# Shaping a nanobody against a fibronectin type-III domain protein

The target is a fibronectin type-III domain-containing protein from Flavobacteriaceae. Its site combines a largely hydrophobic stretch of loop and strand with charged residues near the C-terminus. All structures and binding effects here are model predictions, and experiments might show otherwise.

Target sequence: MKRWILCLSLLCFSCDDITEVEDISEETLVVLAPVNDAVVITNNLTFTWEGVEAAETYHLQIATPNFASAVQIVKDTTLNTTSFATTLNNNSYQWRVRAEKSGYHTTYTTQNFRVEE

Starting nanobody: QVQLVESGGGLVQAGGSLRLSCAASGATDSIKFMTWFRQAPGKEREFVAAVLLSGGSTTYLPSVKGRFTISRDNAKNTVYLQMSSLKPEDTAVYYCGGHGVWFSASKAYADYWGQGTQVTVSS

Predicted starting complex, target first:
């Protein structure tokens, strides 16, 4: 059965043709690595998180030392995967990622970390 | 894989000193950081100190900084925790942790854990 029974023969077809955009704004994105206050031995890092089922893209940013007092936004990228690999110099960083779909998005999930090769 | 064995715990008077050891055996090439955590009765396990095995860089819990020193002996695959100016609040089971890629001062995590050694500081 279609999601609606349409009011008029033409209007019923129109209602069935409407594509609803799933609002993901209340979903929480779970980060896997690096976790908060991590000290990582390698300059070659892979950032990973759990996918949000309805998400189309993810927006990832990396700042040094943090976003509130950023000296530099080192990465600012949109991805359709749940991982991102990059090389970082030894420093203190903060990274954050959110899921996005059609103008809706989760809040950013934010972690501090340090690279010490 | 990797086994970690702590030793050197015991009873000591406040203001005293104690040296803990953690001997690593097995596939030790996979370990890049070694850590000490502690767990007091009724409390969560908390980070105490870490050492990067290749370069010797260290990190400490602020309340122990200046009193505790973490070090390593390359020939023995062993790390030590030299504890000085001990206080009753340092009483806990001390656990050694082994880590391949990372550690966190905010999260009680290790790839490998030892079984722990009791430290009791009497007033």
């Amino acid at each position: 059965m279609k999601r609606w029974i349409l009011c008029l023969s033409l209007l019923c077809f129109s209602c069935d043709d409407i594509t609803e955009v799933e609002d993901i704004s209340e979903e929480t994105l779970v980060v896997l690595a690096p976790v908060n206050d991590a000290v990582v031995i390698t300059n070659n890092l892979t950032f990973t998180w759990e996918g949000v089922e309805a998400a189309e893209t993810y927006h990832l940013q990396i700042a040094t030392p943090n976003f509130a007092s950023a000296v530099q936004i080192v990465k600012d990228t949109t991805l359709n995967t749940t991982s991102f690999a990059t090389t970082l110099n030894n420093n203190s960083y903060q990274w954050r990622v959110r899921a996005e779909k059609s103008g809706y998005h989760t809040t950013y999930t934010t972690q501090n970390f340090r690279v010490e090769e | 894989q990797v086994q970690l064995v702590e030793s050197g715990g015991g009873l000591v008077q406040a203001g005293g000193s104690l040296r803990l050891s953690c001997a690593a055996s097995g596939a030790t090439d996979s370990i890049k950081f070694m850590t000490w955590f502690r767990q007091a009765p009724g409390k969560e396990r908390e980070f105490v100190a870490a050492v990067l095995l290749s370069g010797g860089s260290t990190t400490y819990l602020p309340s122990v900084k200046g009193r505790f020193t973490i070090s390593r002996d390359n020939a023995k695959n062993t790390v030590y925790l030299q504890m000085s100016s001990l206080k009753p609040e340092d009483t806990a089971v001390y656990y050694c942790g082994g880590h391949g890629v990372w550690f966190s001062a905010s999260k009680a995590y290790a790839d490998y854990w030892g079984q722990g050694t009791q430290v009791t500081v009497s007033s």

Numbering is sequential along each chain, not by an antibody scheme. At the start, the nanobody's CDR3 loop runs along target residues Val35 to Ile41, with Val101 and Phe103 making backbone hydrogen bonds. Side chains from CDR1 and CDR2 gather around target Ile41, while the binder's Ser57 and Thr59 hydrogen-bond to target Glu116 and Arg114, respectively.

Every replacement is in the nanobody. Each trial is built on and compared with the working design, the best one so far.

## CDR2 and the hydrophobic patch

Q: What does D29S/L52I/A105L, one replacement in each CDR, do to the starting design?

A: Predicted binding is weaker. Asp29 has no steady target contact, Leu52 rests against target Ile41, and Ala105 only grazes target Asp37. The variant cannot be placed reliably, so contacts do not reveal which change matters. The working design stays.

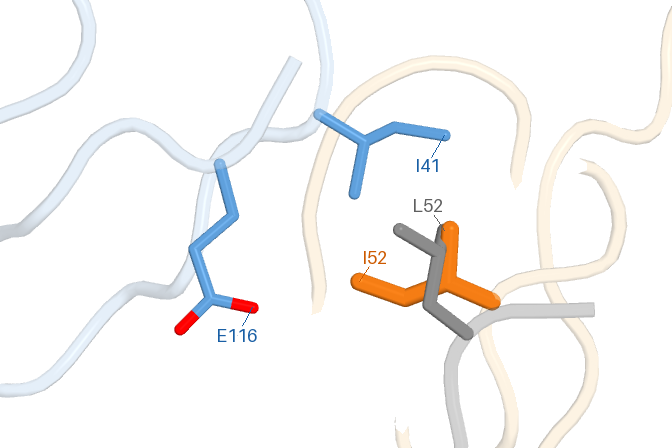
L52I beside target Ile41 and Glu116, with the old side chain gray, the new one orange and target residues blue, as in all close-ups. Dashes in these pictures mark polar contacts in a single prediction; the text goes by what most predictions agree on, which may be fewer bonds.

Q: How does L52I/G55S/W102Y fare?

A: It is less likely to bind, by the model, and is dropped. Gly55 makes no lasting contact, but Trp102 in CDR3 covers target Val35 and Val40. Tyrosine offers a smaller, more polar ring, though without a trustworthy pose its fit cannot be judged.

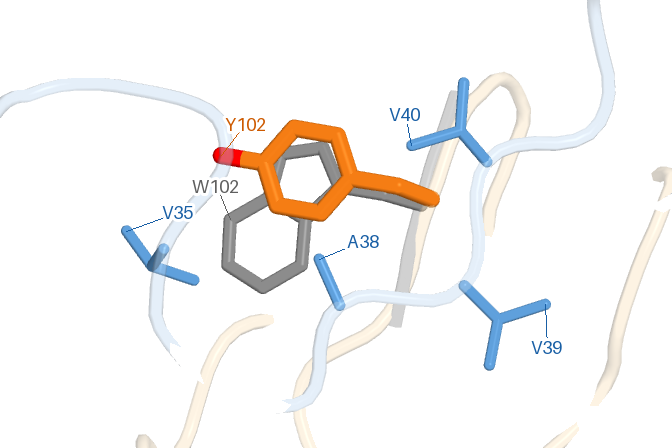
W102Y with target Val35, Ala38, Val39 and Val40.

Q: What follows from G100T/F103A/S106R, all in CDR3?

A: Predicted binding is much weaker, with no settled pose. Alanine removes the ring that Phe103 lays on target Val39, and threonine adds bulk near target Ile41. Arginine could pair with target Asp37, but may be too long to substitute for Ser106's short hydrogen bond. None is kept.

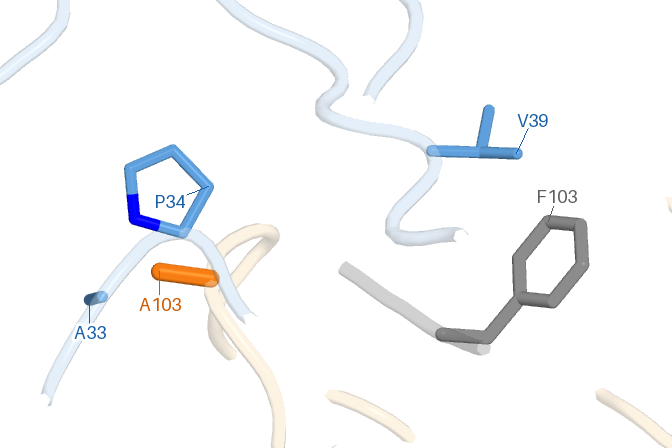
F103A, overlaid on the working design's pose, with target Ala33, Pro34 and Val39.

Q: What about L52I/W102Y alone?

A: The pair is computed to be unfavorable and is set aside. Both replacements reshape side chains on the target's hydrophobic patch, and again no dependable pose emerges. The earlier loss with this pair therefore does not require G55S.

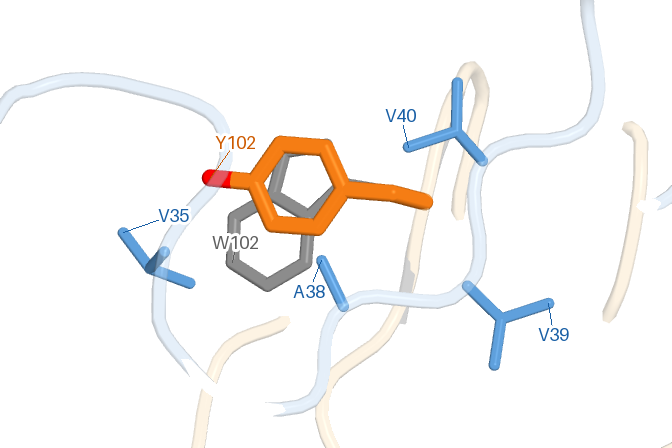
W102Y near target Val35 and Ala38 through Val40.

## CDR3 along the target's loop and strand

Q: How does the design respond to L52F/F103I/S106N?

A: Its predicted binding weakens, so the working design stands. Position 52 gains a ring beside target Ile41, position 103 loses one over target Val39, and the polar group facing target Asp37 grows. The chemical classes are preserved, suggesting that shape matters too, although the pose is uncertain.

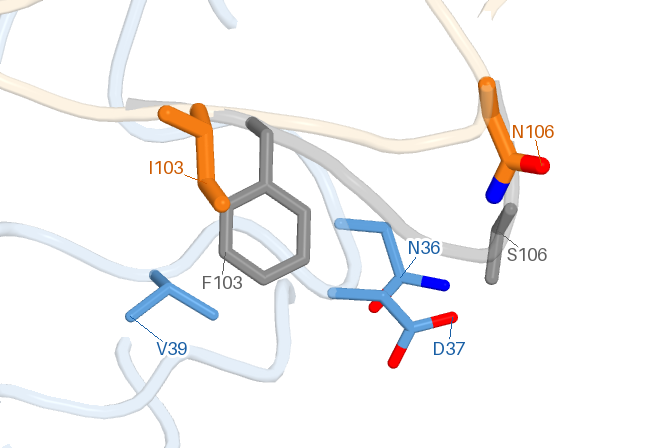
F103I/S106N with target Asn36, Asp37 and Val39.

Q: What is the effect of S57V/G100D/V101D?

A: The variant is far less likely to bind, by the model, and is discarded without a clear pose. Valine cannot make Ser57's side-chain hydrogen bond to target Glu116. The aspartates also bring negative charge next to hydrophobic target Ile41, where Val101 pairs backbones, and burying that charge would probably be costly.

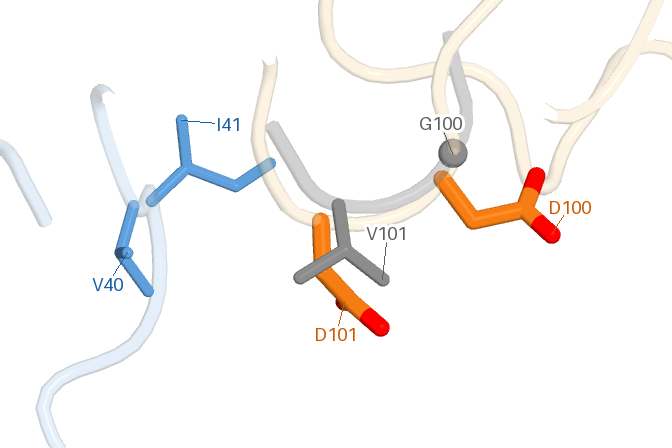
G100D/V101D beside target Val40 and Ile41.

Q: Where does S104D/S106I, at the CDR3 tip, lead?

A: To much weaker predicted binding, so it is not adopted. Ser104 hydrogen-bonds to the backbone of target Asn36, and Ser106 to target Asp37. No firm pose is available, but aspartate may repel Asp37, and isoleucine has no hydroxyl to offer it.

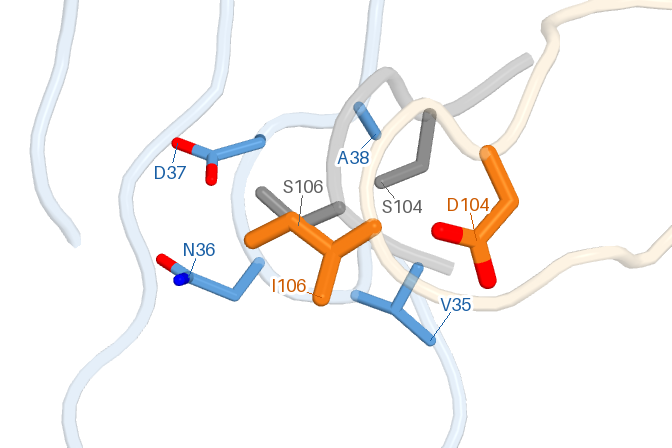
S104D/S106I, overlaid on the working design's pose, with target Val35 through Ala38.

Q: What happens with K32L/G100M?

A: This is computed to be strongly unfavorable, and the starting design remains. Lys32 in CDR1 leans on target Ile41, which Gly100 only brushes. Greasier side chains might seem suitable there, yet the variant finds no convincing pose, perhaps because methionine crowds the space glycine leaves.

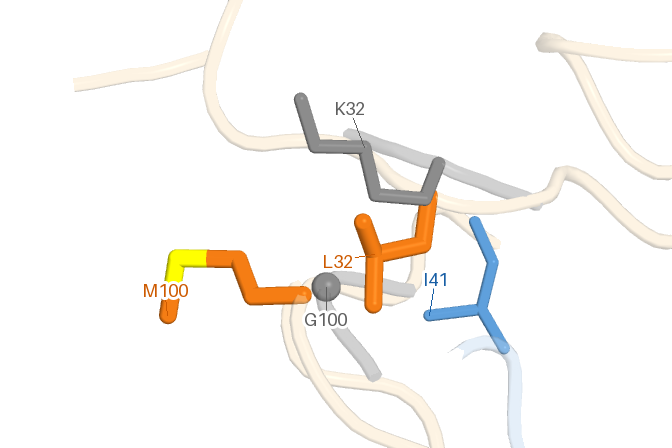
K32L/G100M, overlaid on the working design's pose, around target Ile41.

## The base and tip of CDR3

Q: How does L52I/H99G/W102Y compare?

A: Predicted binding is much stronger, and this becomes the working design. Ile52 keeps the contact with target Ile41 and reaches target Glu116. Tyr102 adds target Pro34 and Ala38 to the valines that tryptophan covered.

Since L52I/W102Y alone is unfavorable, H99G makes the difference in this background. His99 has no steady target contact and Gly99 only skims target Ile41, so the benefit is probably indirect: glycine may give CDR3 room or flexibility to settle.

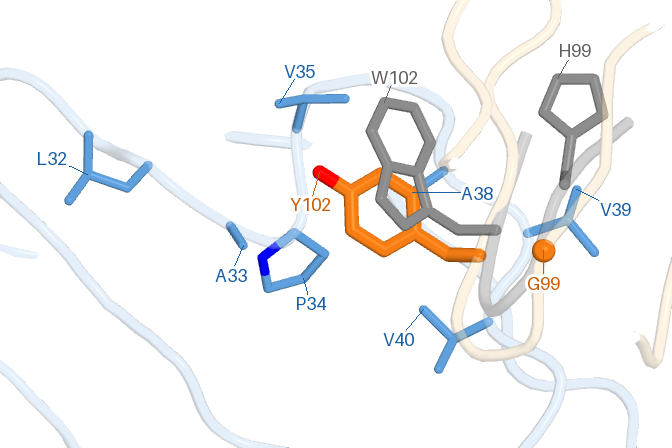
H99G/W102Y with target Leu32 through Val35 and Ala38 through Val40.

Q: What does S57N/S104A/S106Y do to this design?

A: It makes binding far less likely, by the model, and is not kept. Each serine hydrogen-bonds to the target: Ser57 to Glu116, Ser104 to Asn36, and Ser106 now to both Asn36 and Asp37. The variant's pose is unresolved, but removing or moving these hydroxyls plausibly disrupts the network.

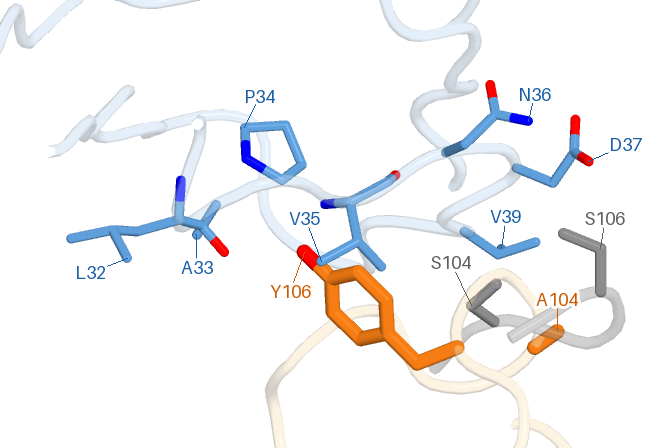
S104A/S106Y, overlaid on the working design's pose, with target Leu32 through Asp37 and Val39.

Q: What comes of G55S/A105L?

A: Predicted binding strengthens, and both replacements are carried forward. Position 55 still has no steady contact. Where Ala105 hardly met target Asp37, Leu105 forms a backbone hydrogen bond with it and packs against target Val39. That makes leucine the likelier contributor, though it is not isolated. Both appeared in weaker variants before H99G, so context seems to matter.

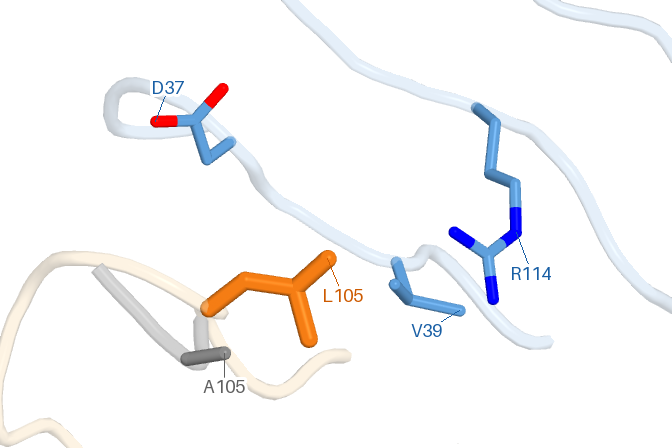
A105L with target Asp37, Val39 and Arg114.

Q: How does I52G/V101K/L105M turn out?

A: The set is computed to be highly unfavorable and is dropped. Glycine removes Ile52's packing on target Ile41 and Glu116, lysine puts a charge beside Ile41, and flexible methionine replaces the leucine on target Val39. With no reliable pose, these remain possible causes only.

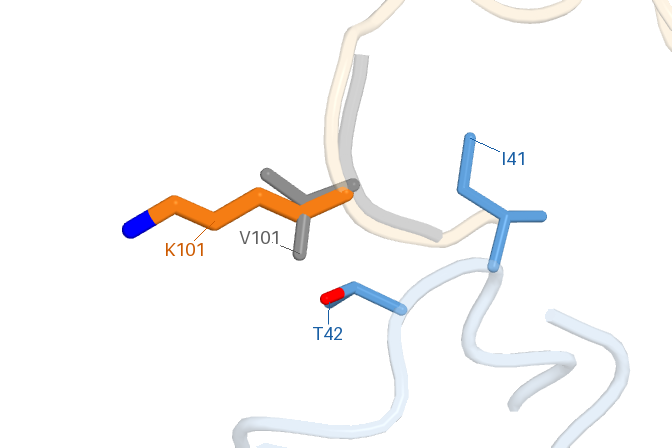
V101K next to target Ile41 and Thr42.

Q: What is the result of S104P/S106V?

A: Much weaker predicted binding, leaving the working design unchanged. Both hydroxyls facing target Asn36 and Asp37 disappear, and proline also restricts the backbone and lacks an amide hydrogen. The pose is undetermined, but the result fits a need for small polar residues here.

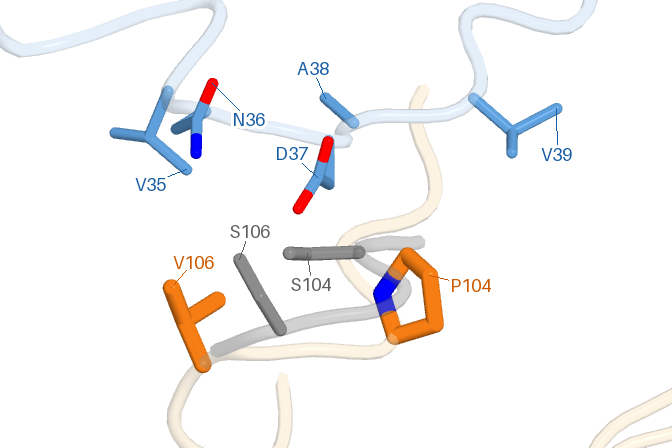
S104P/S106V with target Val35 through Val39.

Q: And F103L/L105I?

A: By the model, this variant is much less likely to bind, and it is set aside. Phe103 and Leu105 both cover target Val39 while hydrogen-bonding to the target's backbone. The replacements stay hydrophobic but give no well-defined pose, so the ring or leucine's particular branching may matter.

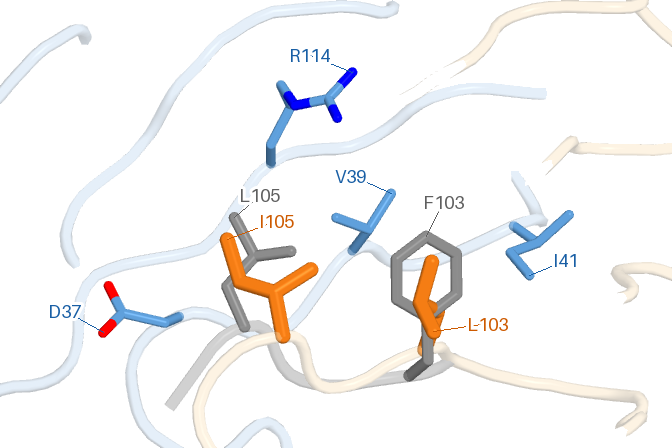
F103L/L105I with target Asp37, Val39, Ile41 and Arg114.

## Position 102 and the flanking loops

Q: What does S57G/G100Q/Y102L bring?

A: Predicted binding falls sharply, so none of it is retained. Gly57 loses the hydrogen bond to target Glu116, and Gln100 touches target Ile41 as faintly as glycine does. Leu102 holds target Pro34, Ala38 and Val40 but gives up Val35. The lost bond and the added bulk at 100 are both plausible costs, so leucine cannot be singled out.

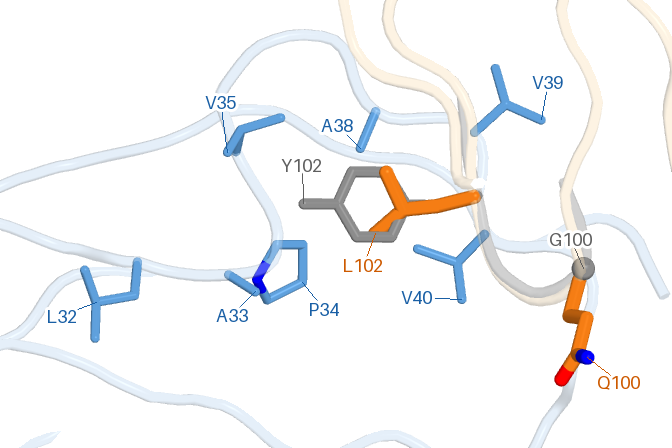
G100Q/Y102L with target Leu32 through Val35 and Ala38 through Val40.

Q: How does the design take F33L/S57N/F103N?

A: The change is computed to be very unfavorable and is discarded. The binder loses the rings lying on target Ile41 and Val39, and asparagine alters the reach toward target Glu116. The pose is uncertain, but a polar amide at 103 seems a poor partner for valine.

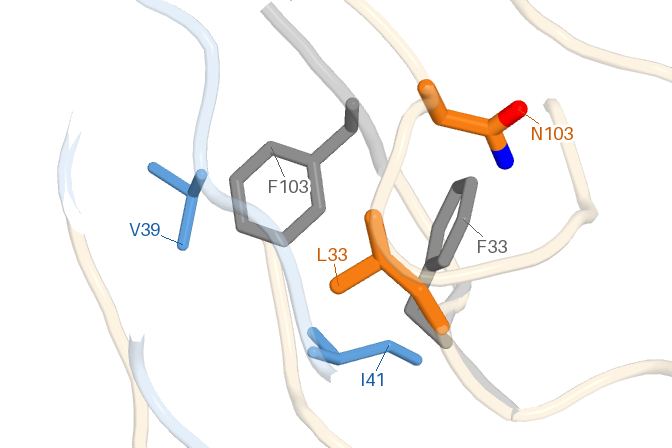
F33L/F103N, overlaid on the working design's pose, with target Val39 and Ile41.

Q: What is the outcome of T28I/M34V/Y102M?

A: The variant is more likely to bind, by the model, and becomes the working design. Binder positions 28 and 34, in CDR1, have no steady target contact before or after. Met102 keeps target Pro34 and Val40 while releasing Val35 and Ala38, and the binder's Tyr109 now packs on Val35. The gain could come from this repacking or from indirect effects of CDR1.

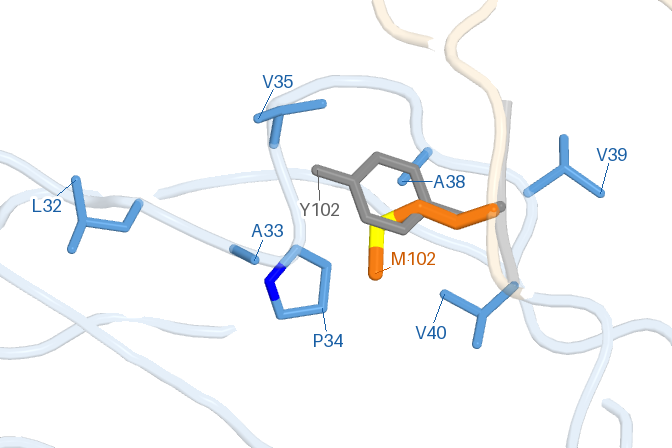
Y102M with target Leu32 through Val35 and Ala38 through Val40.

Q: What does F33A/F103L do?

A: Predicted binding is far weaker, and the working design holds. Alanine strips away Phe33's cover of target Ile41, while leucine shrinks the side chain over target Val39. Lost hydrophobic packing is a reasonable inference, though the variant has no dependable pose.

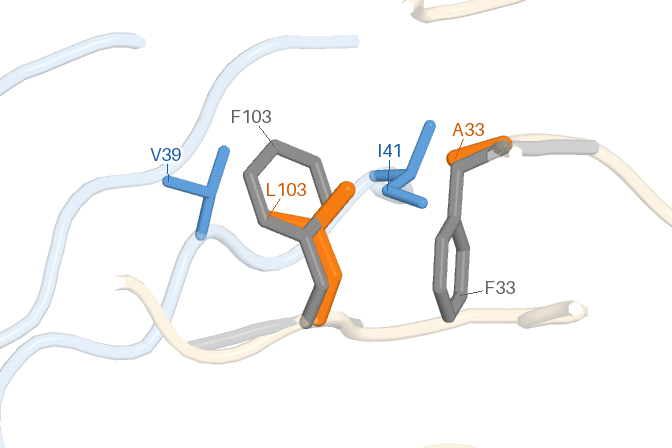
F33A/F103L near target Val39 and Ile41.

Q: How does I52R/M102Y/L105I perform?

A: It is computed to be unfavorable and is not adopted. Tyr102 spreads over target Ala33, Pro34, Val35, Ala38 and Val40, hydrogen-bonding to Val35's backbone. Arg52 keeps target Ile41 and bonds to the backbone of target Glu116.

However, Ile105 keeps only its backbone bond to target Asp37 and leaves Val39. The binder's Ser57 and Thr59 lose their hydrogen bonds, and Tyr109 comes off target Val35. These losses apparently outweigh the local gains.

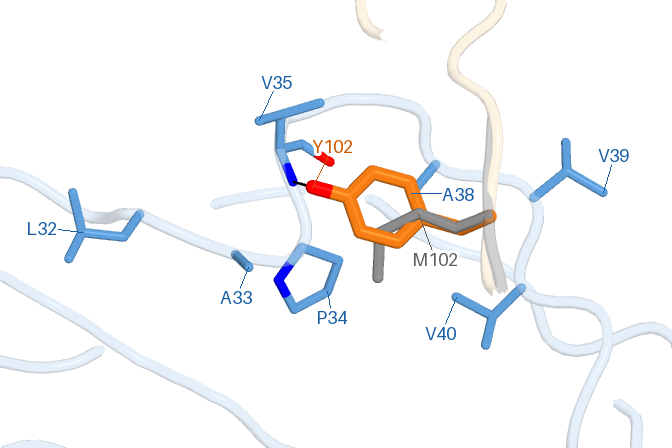
M102Y with target Leu32 through Val35 and Ala38 through Val40.

## The interface as a whole

The best design carries T28I/M34V/L52I/G55S/H99G/W102M/A105L. Its predicted binding is much stronger than the starting design's, and its interface is modelled with confidence.

Final nanobody: QVQLVESGGGLVQAGGSLRLSCAASGAIDSIKFVTWFRQAPGKEREFVAAVILSSGSTTYLPSVKGRFTISRDNAKNTVYLQMSSLKPEDTAVYYCGGGGVMFSLSKAYADYWGQGTQVTVSS

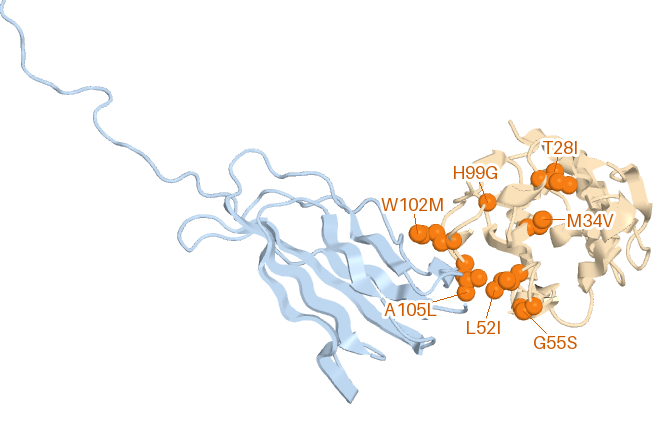
The whole final complex, with the target pale blue, the binder pale orange and side chains that differ from the start as orange spheres.

The predictions favor a CDR3 that pairs its backbone with the target's: binder Val101 with Ile41, Phe103 with Val39, and Leu105 with Asp37. Glycine at binder position 99 has the clearest individual support, probably because it lets this loop settle.

They also favor well-fitted nonpolar packing. The binder's Lys32, Phe33 and Ile52 surround target Ile41, Phe103 and Leu105 cover Val39, Met102 meets Pro34 and Val40, and Lys107 and Tyr109 lie against Val35. At the edges, small hydroxyl side chains suit the target: Ser104 and Ser106 for Asn36 and Asp37, Ser57 for Glu116, and Thr59 for Arg114.

The predictions argue against bulk at binder position 100, charge at 101, losing the rings at 33 and 103, and replacing the serines at 57, 104 and 106. Those changes come only in combinations, so each warning is tentative. Extra contacts at one position are not enough if the rest of the interface loosens.